# Swapping residues in an antibody Fv against a bacterial DUF5615 domain-containing protein

Target, the DUF5615 domain-containing protein: MKLLADENVHTGIIRGVRKAGYDIVFVPDIGFAGCDDKTILDYAKKHCLILLSGDKDFGCLIEFGTLWGRGKVILLRYRLINIDRVVKDIIKLLAQEKESFEDATSLIIVLSESGYRIHRQPARKR

Starting Fv: VH: QITLKESGPTLVKPTQTLTLTCTFSGFSFDTFNASISWIRQPPGKALEWLASILYGGDKFYNPSLKSRLTVTKDTSKNQVVLTMTNMDPVDTATYYCARFAERKLDYWGQGTLVTVSS VL: DIQMTQSPSSLSTSVGDRVTITCRASQDIKSYLAWYQQKPGKAPKLLIYDASTLQSGVASRFSGSGSGTDFTFTISSLQPEDVATYFCQQVYGLSWTFGQGTKLEIK

In silico complex, binder last:
Amino acid sequence: MKLLADENVHTGIIRGVRKAGYDIVFVPDIGFAGCDDKTILDYAKKHCLILLSGDKDFGCLIEFGTLWGRGKVILLRYRLINIDRVVKDIIKLLAQEKESFEDATSLIIVLSESGYRIHRQPARKR
Amino acid sequence: QITLKESGPTLVKPTQTLTLTCTFSGFSFDTFNASISWIRQPPGKALEWLASILYGGDKFYNPSLKSRLTVTKDTSKNQVVLTMTNMDPVDTATYYCARFAERKLDYWGQGTLVTVSS
Amino acid sequence: DIQMTQSPSSLSTSVGDRVTITCRASQDIKSYLAWYQQKPGKAPKLLIYDASTLQSGVASRFSGSGSGTDFTFTISSLQPEDVATYFCQQVYGLSWTFGQGTKLEIK
């Protein structure tokens, strides 16, 4: 599993996840600083990367359904960032949901101090 | 030791296509490490970014020149190739390739002057 | 396109003087700004990235500051070898632009 971290993810989190053995890329390091969310999502989907995001605006995209079918996303929703805690929570999530990340074409997870929640696409009416 | 070097013609006639090759060494060109960028500088003028290519093949072009530019790579040869169509005397410039990594253009080739004249 | 405006366009001053060059972006680029030195006939040399981080091997008399739209480059005590043109560059978004340059000379 490979990850892409947007510019709002603390670099300490990126180093911790990398030290745990995961391949993770920081969006600004490859020249995409300031790119819109669609461009970053499309890049992540194209390269089979799990997007790690702390961006508040991604929550609005979920609510309006624009993230559906656009790949695999972990949204960080911590009130206070404890780097070691966030790293542990991410590693635990990746291990516990390994099959979900491998089997899904689209997956949205919200991770916070209280645990994580899989955000399911609303059922469509016929 | 990280090095980059530009090669190609130094004189091109108007309307011809310019092809420049960047040959690099001393780093791995992979999706998660670096990209190669092309930048030009007309004599006595500002630098202008032209294009970038990542190891994964993703390409980005200066919007004002996009229709004239193509960038490709050959990772087996450690080469990146820039093609610029329909050359004009205003395109006379020194052309550089450079490495982008960690939010900066940290290593540059020496540059090659391309003159466009009849 | 994000426009980068440098000031002044040229500067003539004495060895030992403090030099200040400014760069203004047409929109918020956070800290994604670099400063380069270029001597005649040579490729640009990276001095500063992330607005204020000194590149390895660069003399400590060079410094940068700022965020958002207003950025400053400083040489604390001008040396003869610092005669060059200096450029800022934004690396925000997918279309990178450079300032027009500041030519620095010694009186």
């Amino acid at each position: 599993m490979k990850l892409l971290a947007d510019e709002n993810v603390h670099t300490g989190i990126i180093r911790g996840v990398r030290k745990a053995g995961y391949d993770i890329v920081f969006v600004p390091d490859i020249g995409f600083a300031g790119c819109d969310d669609k461009t970053i999502l499309d890049y992540a989907k194209k390269h089979c990367l799990i997007l790690l995001s702390g961006d508040k605006d991604f929550g609005c995209l979920i609510e309006f359904g624009t993230l559906w079918g656009r790949g695999k996303v972990i949204l960080l929703r911590y009130r206070l960032i404890n780097i070691d805690r966030v790293v542990k929570d991410i590693i635990k999530l990746l291990a516990q949901e390994k099959e979900s990340f491998e089997d899904a074409t689209s997956l949205i997870i919200v991770l916070s101090e209280s645990g994580y929640r899989i955000h399911r696409q609303p059922a469509r009416k016929r | 030791q990280i090095t980059l070097k530009e090669s190609g013609p130094t004189l091109v006639k108007p309307t011809q296509t310019l092809t420049l090759t960047c040959t690099f060494s001393g780093f791995s060109f992979d999706t998660f490490n670096a990209s190669i960028s092309w930048i030009r500088q007309p004599p006595g003028k500002a630098l202008e970014w032209l294009a970038s290519i990542l190891y994964g093949g993703d390409k980005f072009y200066n919007p004002s020149l996009k229709s004239r530019l193509t960038v490709t790579k050959d990772t087996s040869k450690n080469q990146v190739v820039l093609t610029m169509t329909n050359m004009d005397p205003v395109d006379t410039a020194t052309y550089y390739c450079a490495r982008f990594a960690e939010r900066k253009l940290d290593y540059w080739g020496q540059g090659t002057l391309v003159t466009v004249s009849s | 396109d994000i426009q980068m405006t440098q000031s002044p366009s040229s500067l003539s001053t004495s060895v030992g003087d403090r030099v200040t060059i400014t760069c203004r972006a047409s929109q918020d680029i956070k800290s994604y700004l670099a400063w380069y030195q270029q001597k005649p006939g040579k490729a640009p040399k990276l001095l500063i990235y992330d607005a204020s981080t000194l590149q390895s091997g660069v003399a400590s008399r060079f410094s940068g500051s700022g965020s958002g739209t207003d950025f400053t480059f400083t040489i604390s005590s001008l040396q003869p070898e610092d005669v060059a043109t200096y450029f800022c560059q934004q690396v925000y978004g997918l279309s990178w632009t450079f300032g027009q340059g500041t030519k620095l000379e010694i009186k």

The site centres on target Pro28 to Cys35, a short helix and loop that include acidic Asp29 and hydrophobic Ile30 and Phe32. A second target helix presents Tyr43, Lys46 and His47.

All structures and binding outcomes here are computed predictions, not measurements. Binder residues are marked heavy or light, and numbering runs sequentially along each chain. The starting Fv is the first lead.

## Heavy F60S and E102R

Problem: Heavy Phe60 rests against target Phe32, and heavy Glu102 shares a backbone hydrogen bond with target Asp29. What do serine and arginine do here?

Solution: Computed binding goes down, and the start remains the current lead. Heavy Arg102 keeps the backbone bond, but heavy Ser60 has no lasting contact. Lost packing or the reversed charge could be responsible.

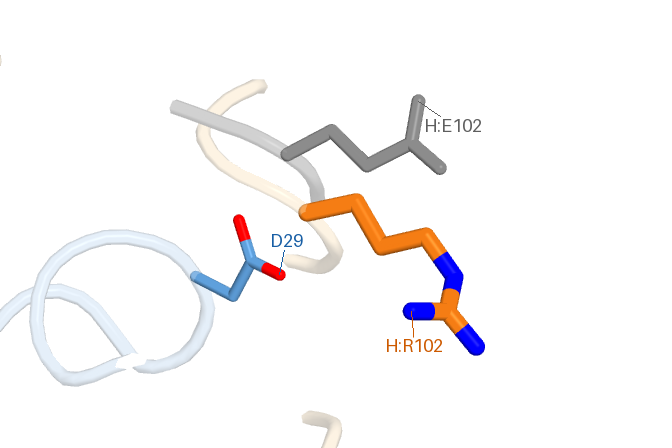
Heavy E102R beside target Asp29, with the old side chain gray, the new one orange and target residues blue. Throughout, dashed lines are the polar contacts of just the one model drawn; some don't hold up in repeat predictions, and the text doesn't count them.

## Heavy F60N and light S31K

Problem: Heavy Phe60, which lies against target Phe32, becomes asparagine. Light Ser31, with no stable target contact, becomes lysine. How does this design compare?

Solution: It is superior by the score and becomes the current lead. Heavy Asn60 only grazes target Phe32, and light Lys31 finds no steady partner. The aromatic ring appears dispensable, but the contacts do not explain the gain.

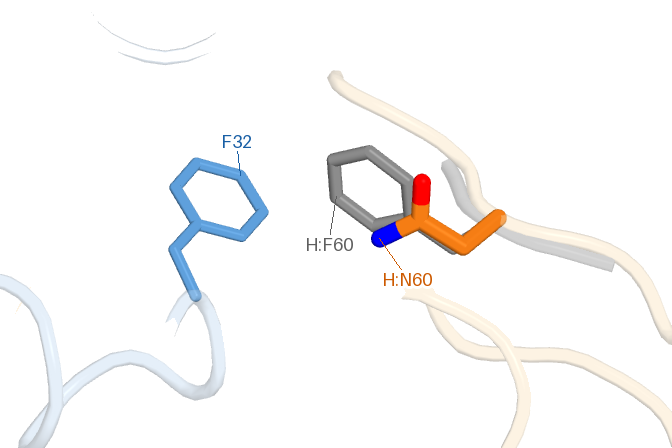
Heavy F60N beside target Phe32.

## Heavy F32L and D58K

Problem: Heavy Phe32 touches target Leu49. Heavy Asp58 lies against target Tyr43 and His47, with a salt bridge to Lys46 and a hydrogen bond to His47. How do leucine and lysine fare?

Solution: Predicted binding is much weaker, so both are dropped. Heavy Leu32 meets target Val25, while heavy Lys58 touches target Phe32 and Tyr43 without either polar bond. A positive charge near target Lys46 is a likely cost.

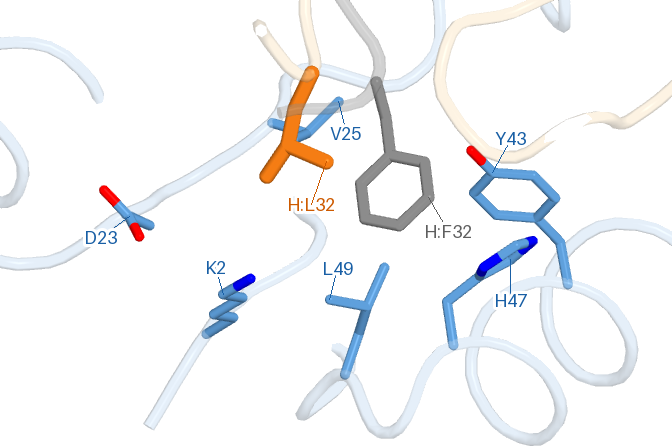
Heavy F32L with target residues including Val25 and Leu49.

## Heavy F32S and light V91L

Problem: Heavy Phe32 leans on target Leu49, and light Val91 brushes target Ala33. What if the first shrinks to serine and the second grows to leucine?

Solution: Computed binding goes up, making this the current lead. Heavy Ser32 has no lasting contact, light Leu91 still just brushes target Ala33, and heavy Leu54 regains contact with target Phe32. The heavy loops may settle better, though neither swap is tested alone.

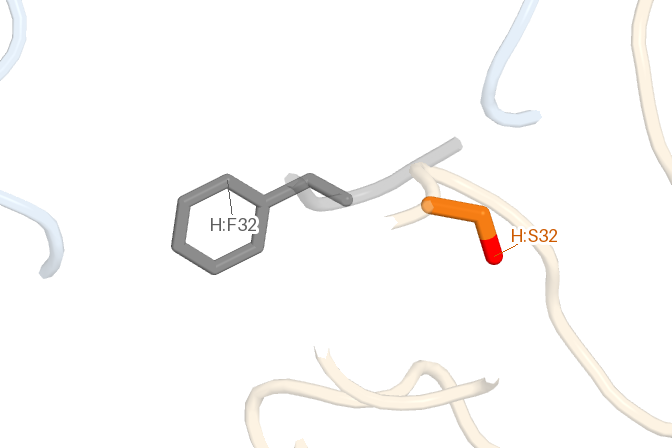
Heavy F32S, with the old binder laid onto the new pose and no target residue close enough to draw.

## Heavy S35N and E102R

Problem: Heavy Ser35 has no steady target partner, and heavy Glu102 bonds backbone to backbone with target Asp29. What follows from asparagine and arginine?

Solution: The design is far inferior by the score and is set aside. Heavy Asn35 hydrogen-bonds to the target Ile30 backbone, heavy Arg102 keeps its bond, and light Leu94 reaches target Phe32. These contacts leave the drop unexplained, although heavy E102R now appears in two losing designs.

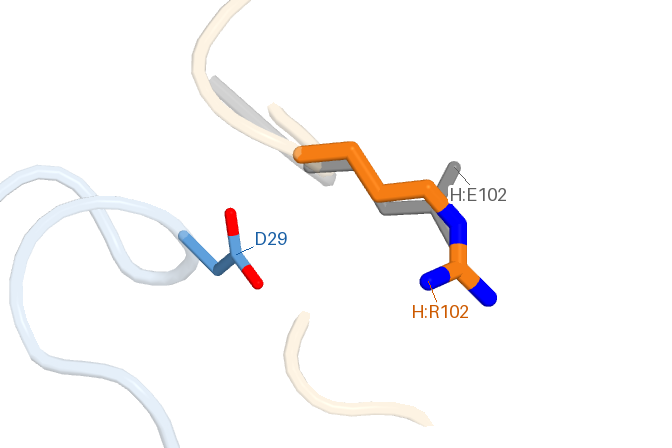
Heavy E102R next to target Asp29.

## Heavy L54F and light L91F

Problem: Heavy Leu54 nestles among target Ile30, Phe32 and Tyr43, while light Leu91 skims target Ala33. Does phenylalanine suit these places?

Solution: The pair is predicted to be harmful, and both leucines stay. Heavy Phe54 keeps target Ile30 and Phe32 but loses Tyr43, and light Phe91 adds no contact. A flat ring may fit this hydrophobic patch less well than branched leucine.

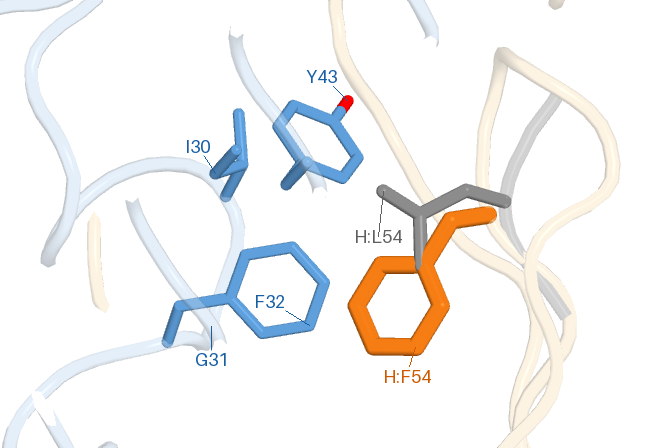
Heavy L54F among target Ile30, Gly31, Phe32 and Tyr43.

## Light G93W and W96M

Problem: Light Gly93 forms a backbone hydrogen bond with target Ala33, and light Trp96 covers target Gly31. What happens with tryptophan and methionine, respectively?

Solution: This design is expected to be a much weaker binder, so the current lead stands. Its placement on the target is too uncertain to read contacts. Crowding at the backbone bond or loss of the broad ring over target Gly31 could be the cause.

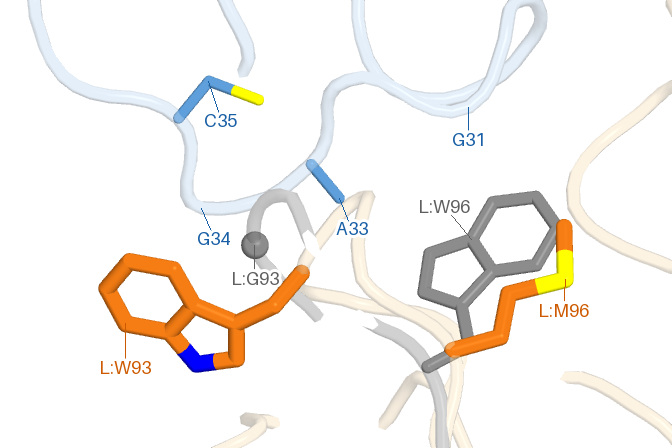
Light G93W and W96M, laid onto the earlier design's pose, near target Gly31, Ala33, Gly34 and Cys35.

## Heavy R103K and light K30S

Problem: Heavy Arg103 lies along target Pro28 and Asp29, forming a salt bridge with the latter. Light Lys30 bridges to target Glu7. How do lysine and serine compare?

Solution: Computed binding is about unchanged, and the current lead is retained. Both bridges vanish, but heavy Lys103 touches target Phe26, Pro28 and Asp29. Neither bridge seems essential, perhaps because lysine still supplies a long, positive side chain.

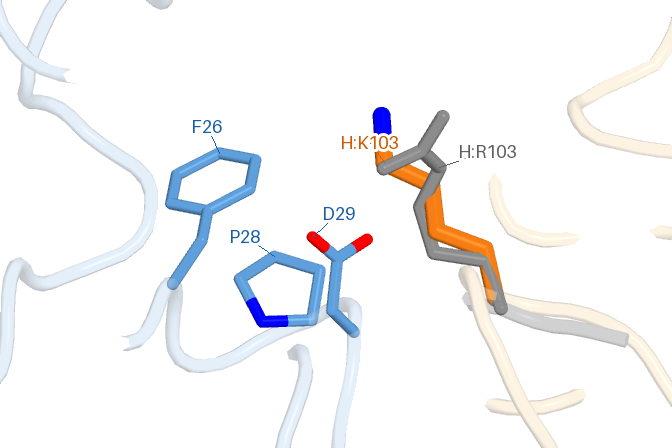
Heavy R103K with target Phe26, Pro28 and Asp29.

## Heavy D58H and light G93L

Problem: Heavy Asp58 bonds to target Lys46 and His47, and light Gly93 to the target Ala33 backbone. What do histidine and leucine bring?

Solution: Predicted binding is weaker, and neither swap is kept. Heavy His58 touches target Phe32 and Tyr43 but loses both polar bonds. Light Leu93 rests on target Gly34 without its backbone bond, while light Tyr92 gains one to that glycine. The new contacts probably cannot repay the lost ones.

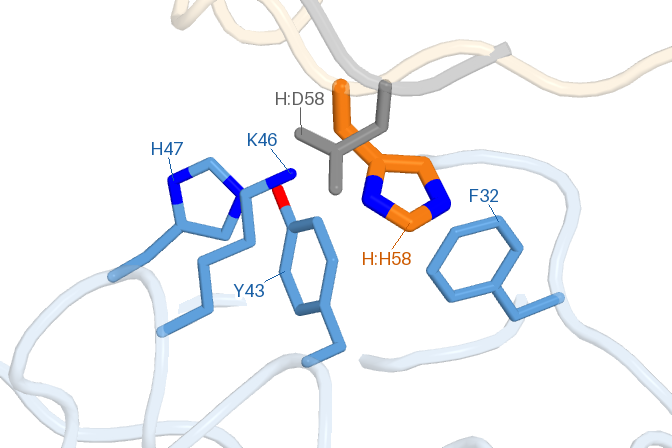
Heavy D58H with target Phe32, Tyr43, Lys46 and His47.

## Heavy R103I and light L94F

Problem: Heavy Arg103 engages target Pro28 and Asp29, and light Leu94 touches target Cys35. How does the design respond to isoleucine and phenylalanine?

Solution: Computed binding goes down sharply, leaving the current lead in place. No reliable pose emerges. Isoleucine offers target Asp29 no countercharge, and phenylalanine may crowd the target loop, so either could contribute.

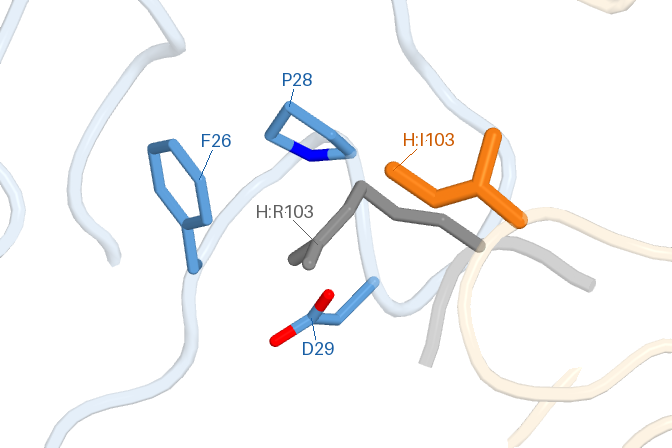
Heavy R103I near target Phe26, Pro28 and Asp29.

## Heavy F100K and light L94I

Problem: Heavy Phe100 sits on target Ile30 and Gly31, and light Leu94 on target Cys35. What is the effect of lysine and isoleucine?

Solution: The swaps are predicted to be very harmful together and are discarded. The complex cannot be modelled with confidence. Burying a charge where a ring lay is a plausible cause, though isoleucine's different branching may also matter.

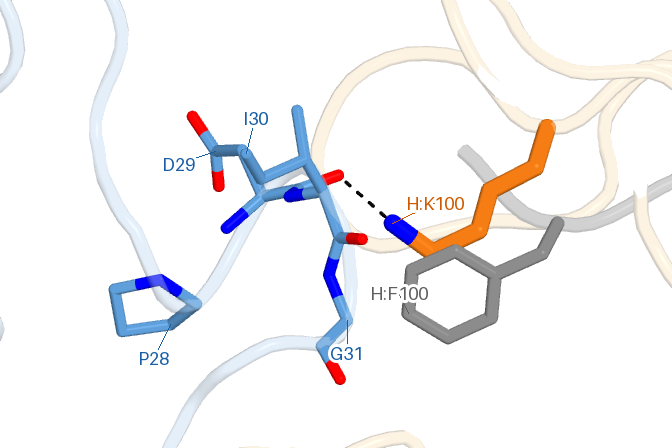
Heavy F100K with target Pro28, Asp29, Ile30 and Gly31.

## Heavy D58Y and E102Y

Problem: Heavy Asp58 pairs with target Lys46 and His47, and heavy Glu102 with the target Asp29 backbone. What if both acids become tyrosine?

Solution: The design is inferior by the score and is not adopted. Heavy Tyr58 meets target Phe32 and Tyr43 without the polar bonds, and heavy Leu54 loses target Tyr43. These losses seem to outweigh new contacts from heavy Tyr102 to target Asp29 and light Tyr32 to target Glu7.

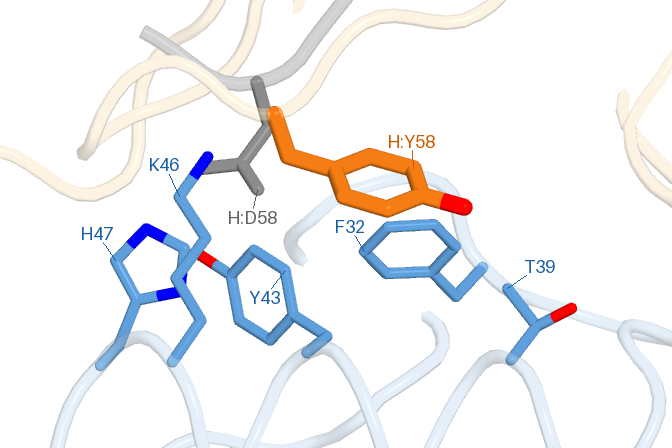
Heavy D58Y with target Phe32, Thr39, Tyr43, Lys46 and His47.

## Light Y92I and G93S

Problem: Light Tyr92 lies over target Ala33 and Gly34, and light Gly93 bonds to the target Ala33 backbone. How do isoleucine and serine perform?

Solution: The result is expected to be a weaker binder, so the current lead holds. Light Ser93 keeps the bond and adds another to the target Gly34 backbone. However, light Ile92 loses target Ala33 and light Trp96 leaves target Gly31, suggesting that aromatic packing matters more than the extra bond.

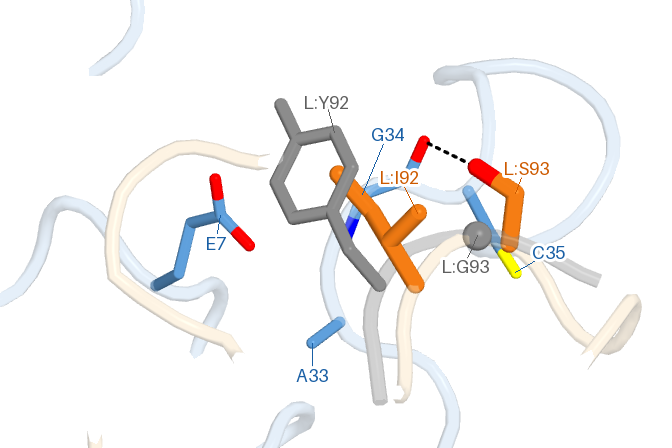
Light Y92I and G93S near target Glu7, Ala33, Gly34 and Cys35.

## Heavy R103M and light G93L

Problem: Heavy Arg103 forms its salt bridge with target Asp29, and light Gly93 its backbone bond with target Ala33. What changes with methionine and leucine?

Solution: Predicted binding is far weaker, and both are rejected. Heavy Met103 touches target Pro28 and Asp29 without the bridge, while light Leu93 keeps its bond and meets target Gly34. Heavy Glu102 and light Lys30 also lose their bonds, so a wider loss of polar contacts may be responsible.

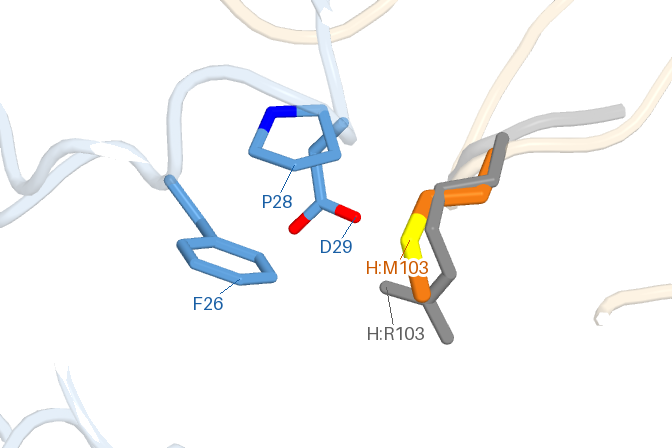
Heavy R103M beside target Phe26, Pro28 and Asp29.

## Heavy R103Y and light Y92N

Problem: Heavy Arg103 contacts target Pro28 and Asp29, and light Tyr92 covers target Ala33 and Gly34. Where do tyrosine and asparagine leave the design?

Solution: It is far inferior by the score, and the current lead stays. With the pose uncertain, lost charge and lost aromatic cover are only possible explanations.

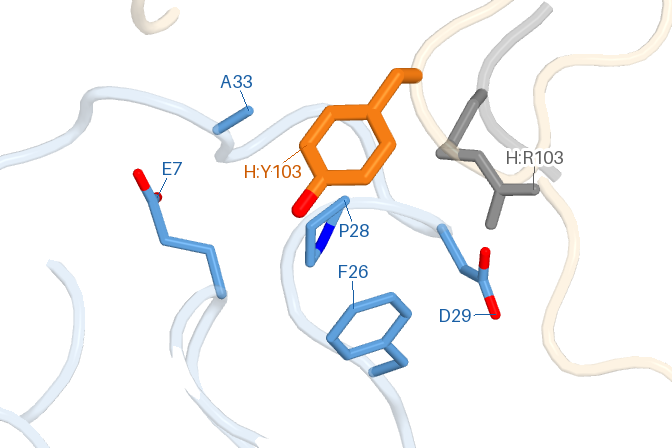
Heavy R103Y with target residues including Phe26, Pro28 and Asp29.

## Heavy N33L and G56T

Problem: Heavy Asn33 touches target Val25 and Ile30, while heavy Gly56 scarcely reaches target His47. What comes of leucine and threonine?

Solution: Predicted binding is stronger, and this design becomes the current lead. Heavy Leu33 rests on target Val25, heavy Thr56 lies against target His47, and light Leu94 regains target Phe32. A nonpolar partner for the valine and a side chain reaching the histidine may each help.

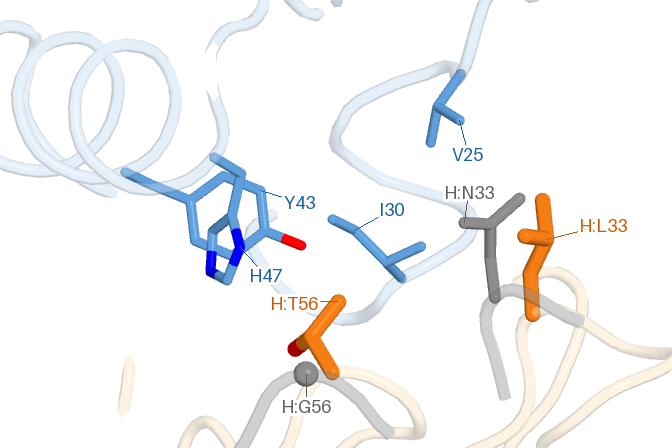
Heavy N33L and G56T with target Val25, Ile30, Tyr43 and His47.

## Heavy F32S, N33L, G56T and F60N with light S31K and V91L

The best design of the series: VH: QITLKESGPTLVKPTQTLTLTCTFSGFSFDTSLASISWIRQPPGKALEWLASILYTGDKNYNPSLKSRLTVTKDTSKNQVVLTMTNMDPVDTATYYCARFAERKLDYWGQGTLVTVSS VL: DIQMTQSPSSLSTSVGDRVTITCRASQDIKKYLAWYQQKPGKAPKLLIYDASTLQSGVASRFSGSGSGTDFTFTISSLQPEDVATYFCQQLYGLSWTFGQGTKLEIK

It carries these six swaps, has a confidently modelled interface, and is expected to be a much stronger binder than the start.

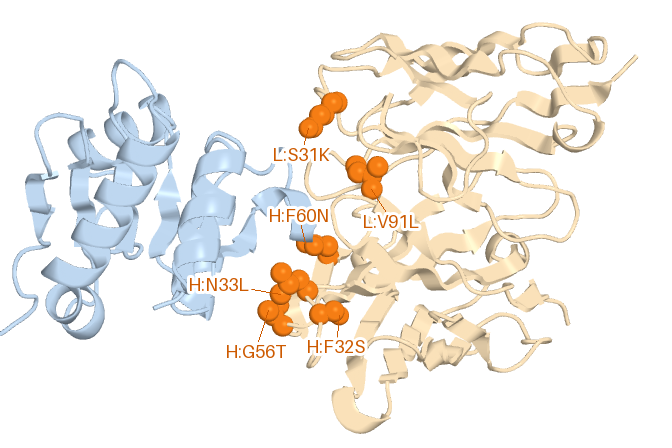
The whole final complex, with the target pale blue, the binder pale orange and side chains that differ from the start as orange spheres.

## What does this target want from a binder?

Because the swaps come in pairs, preferences at single positions are inferred. The predictions favor hydrophobic cover over target Ile30 to Cys35, from heavy Leu54 and Phe100 and light Tyr92, Leu94 and Trp96, with small light Gly93 bonding to the target backbone.

On either side, they favor complementary charges: heavy Asp58 facing target Lys46 and His47, and arginine or lysine at heavy 103 beside target Asp29. At the rim, they favor heavy Leu33 against target Val25 and heavy Thr56 against target His47, while the rings at heavy 32 and 60 appear unnecessary.

They argue against replacing heavy Asp58 or Glu102, removing the charge at heavy 103, adding one at heavy 100, enlarging heavy Leu54 or light Gly93, and giving up the rings of light Tyr92 and Trp96.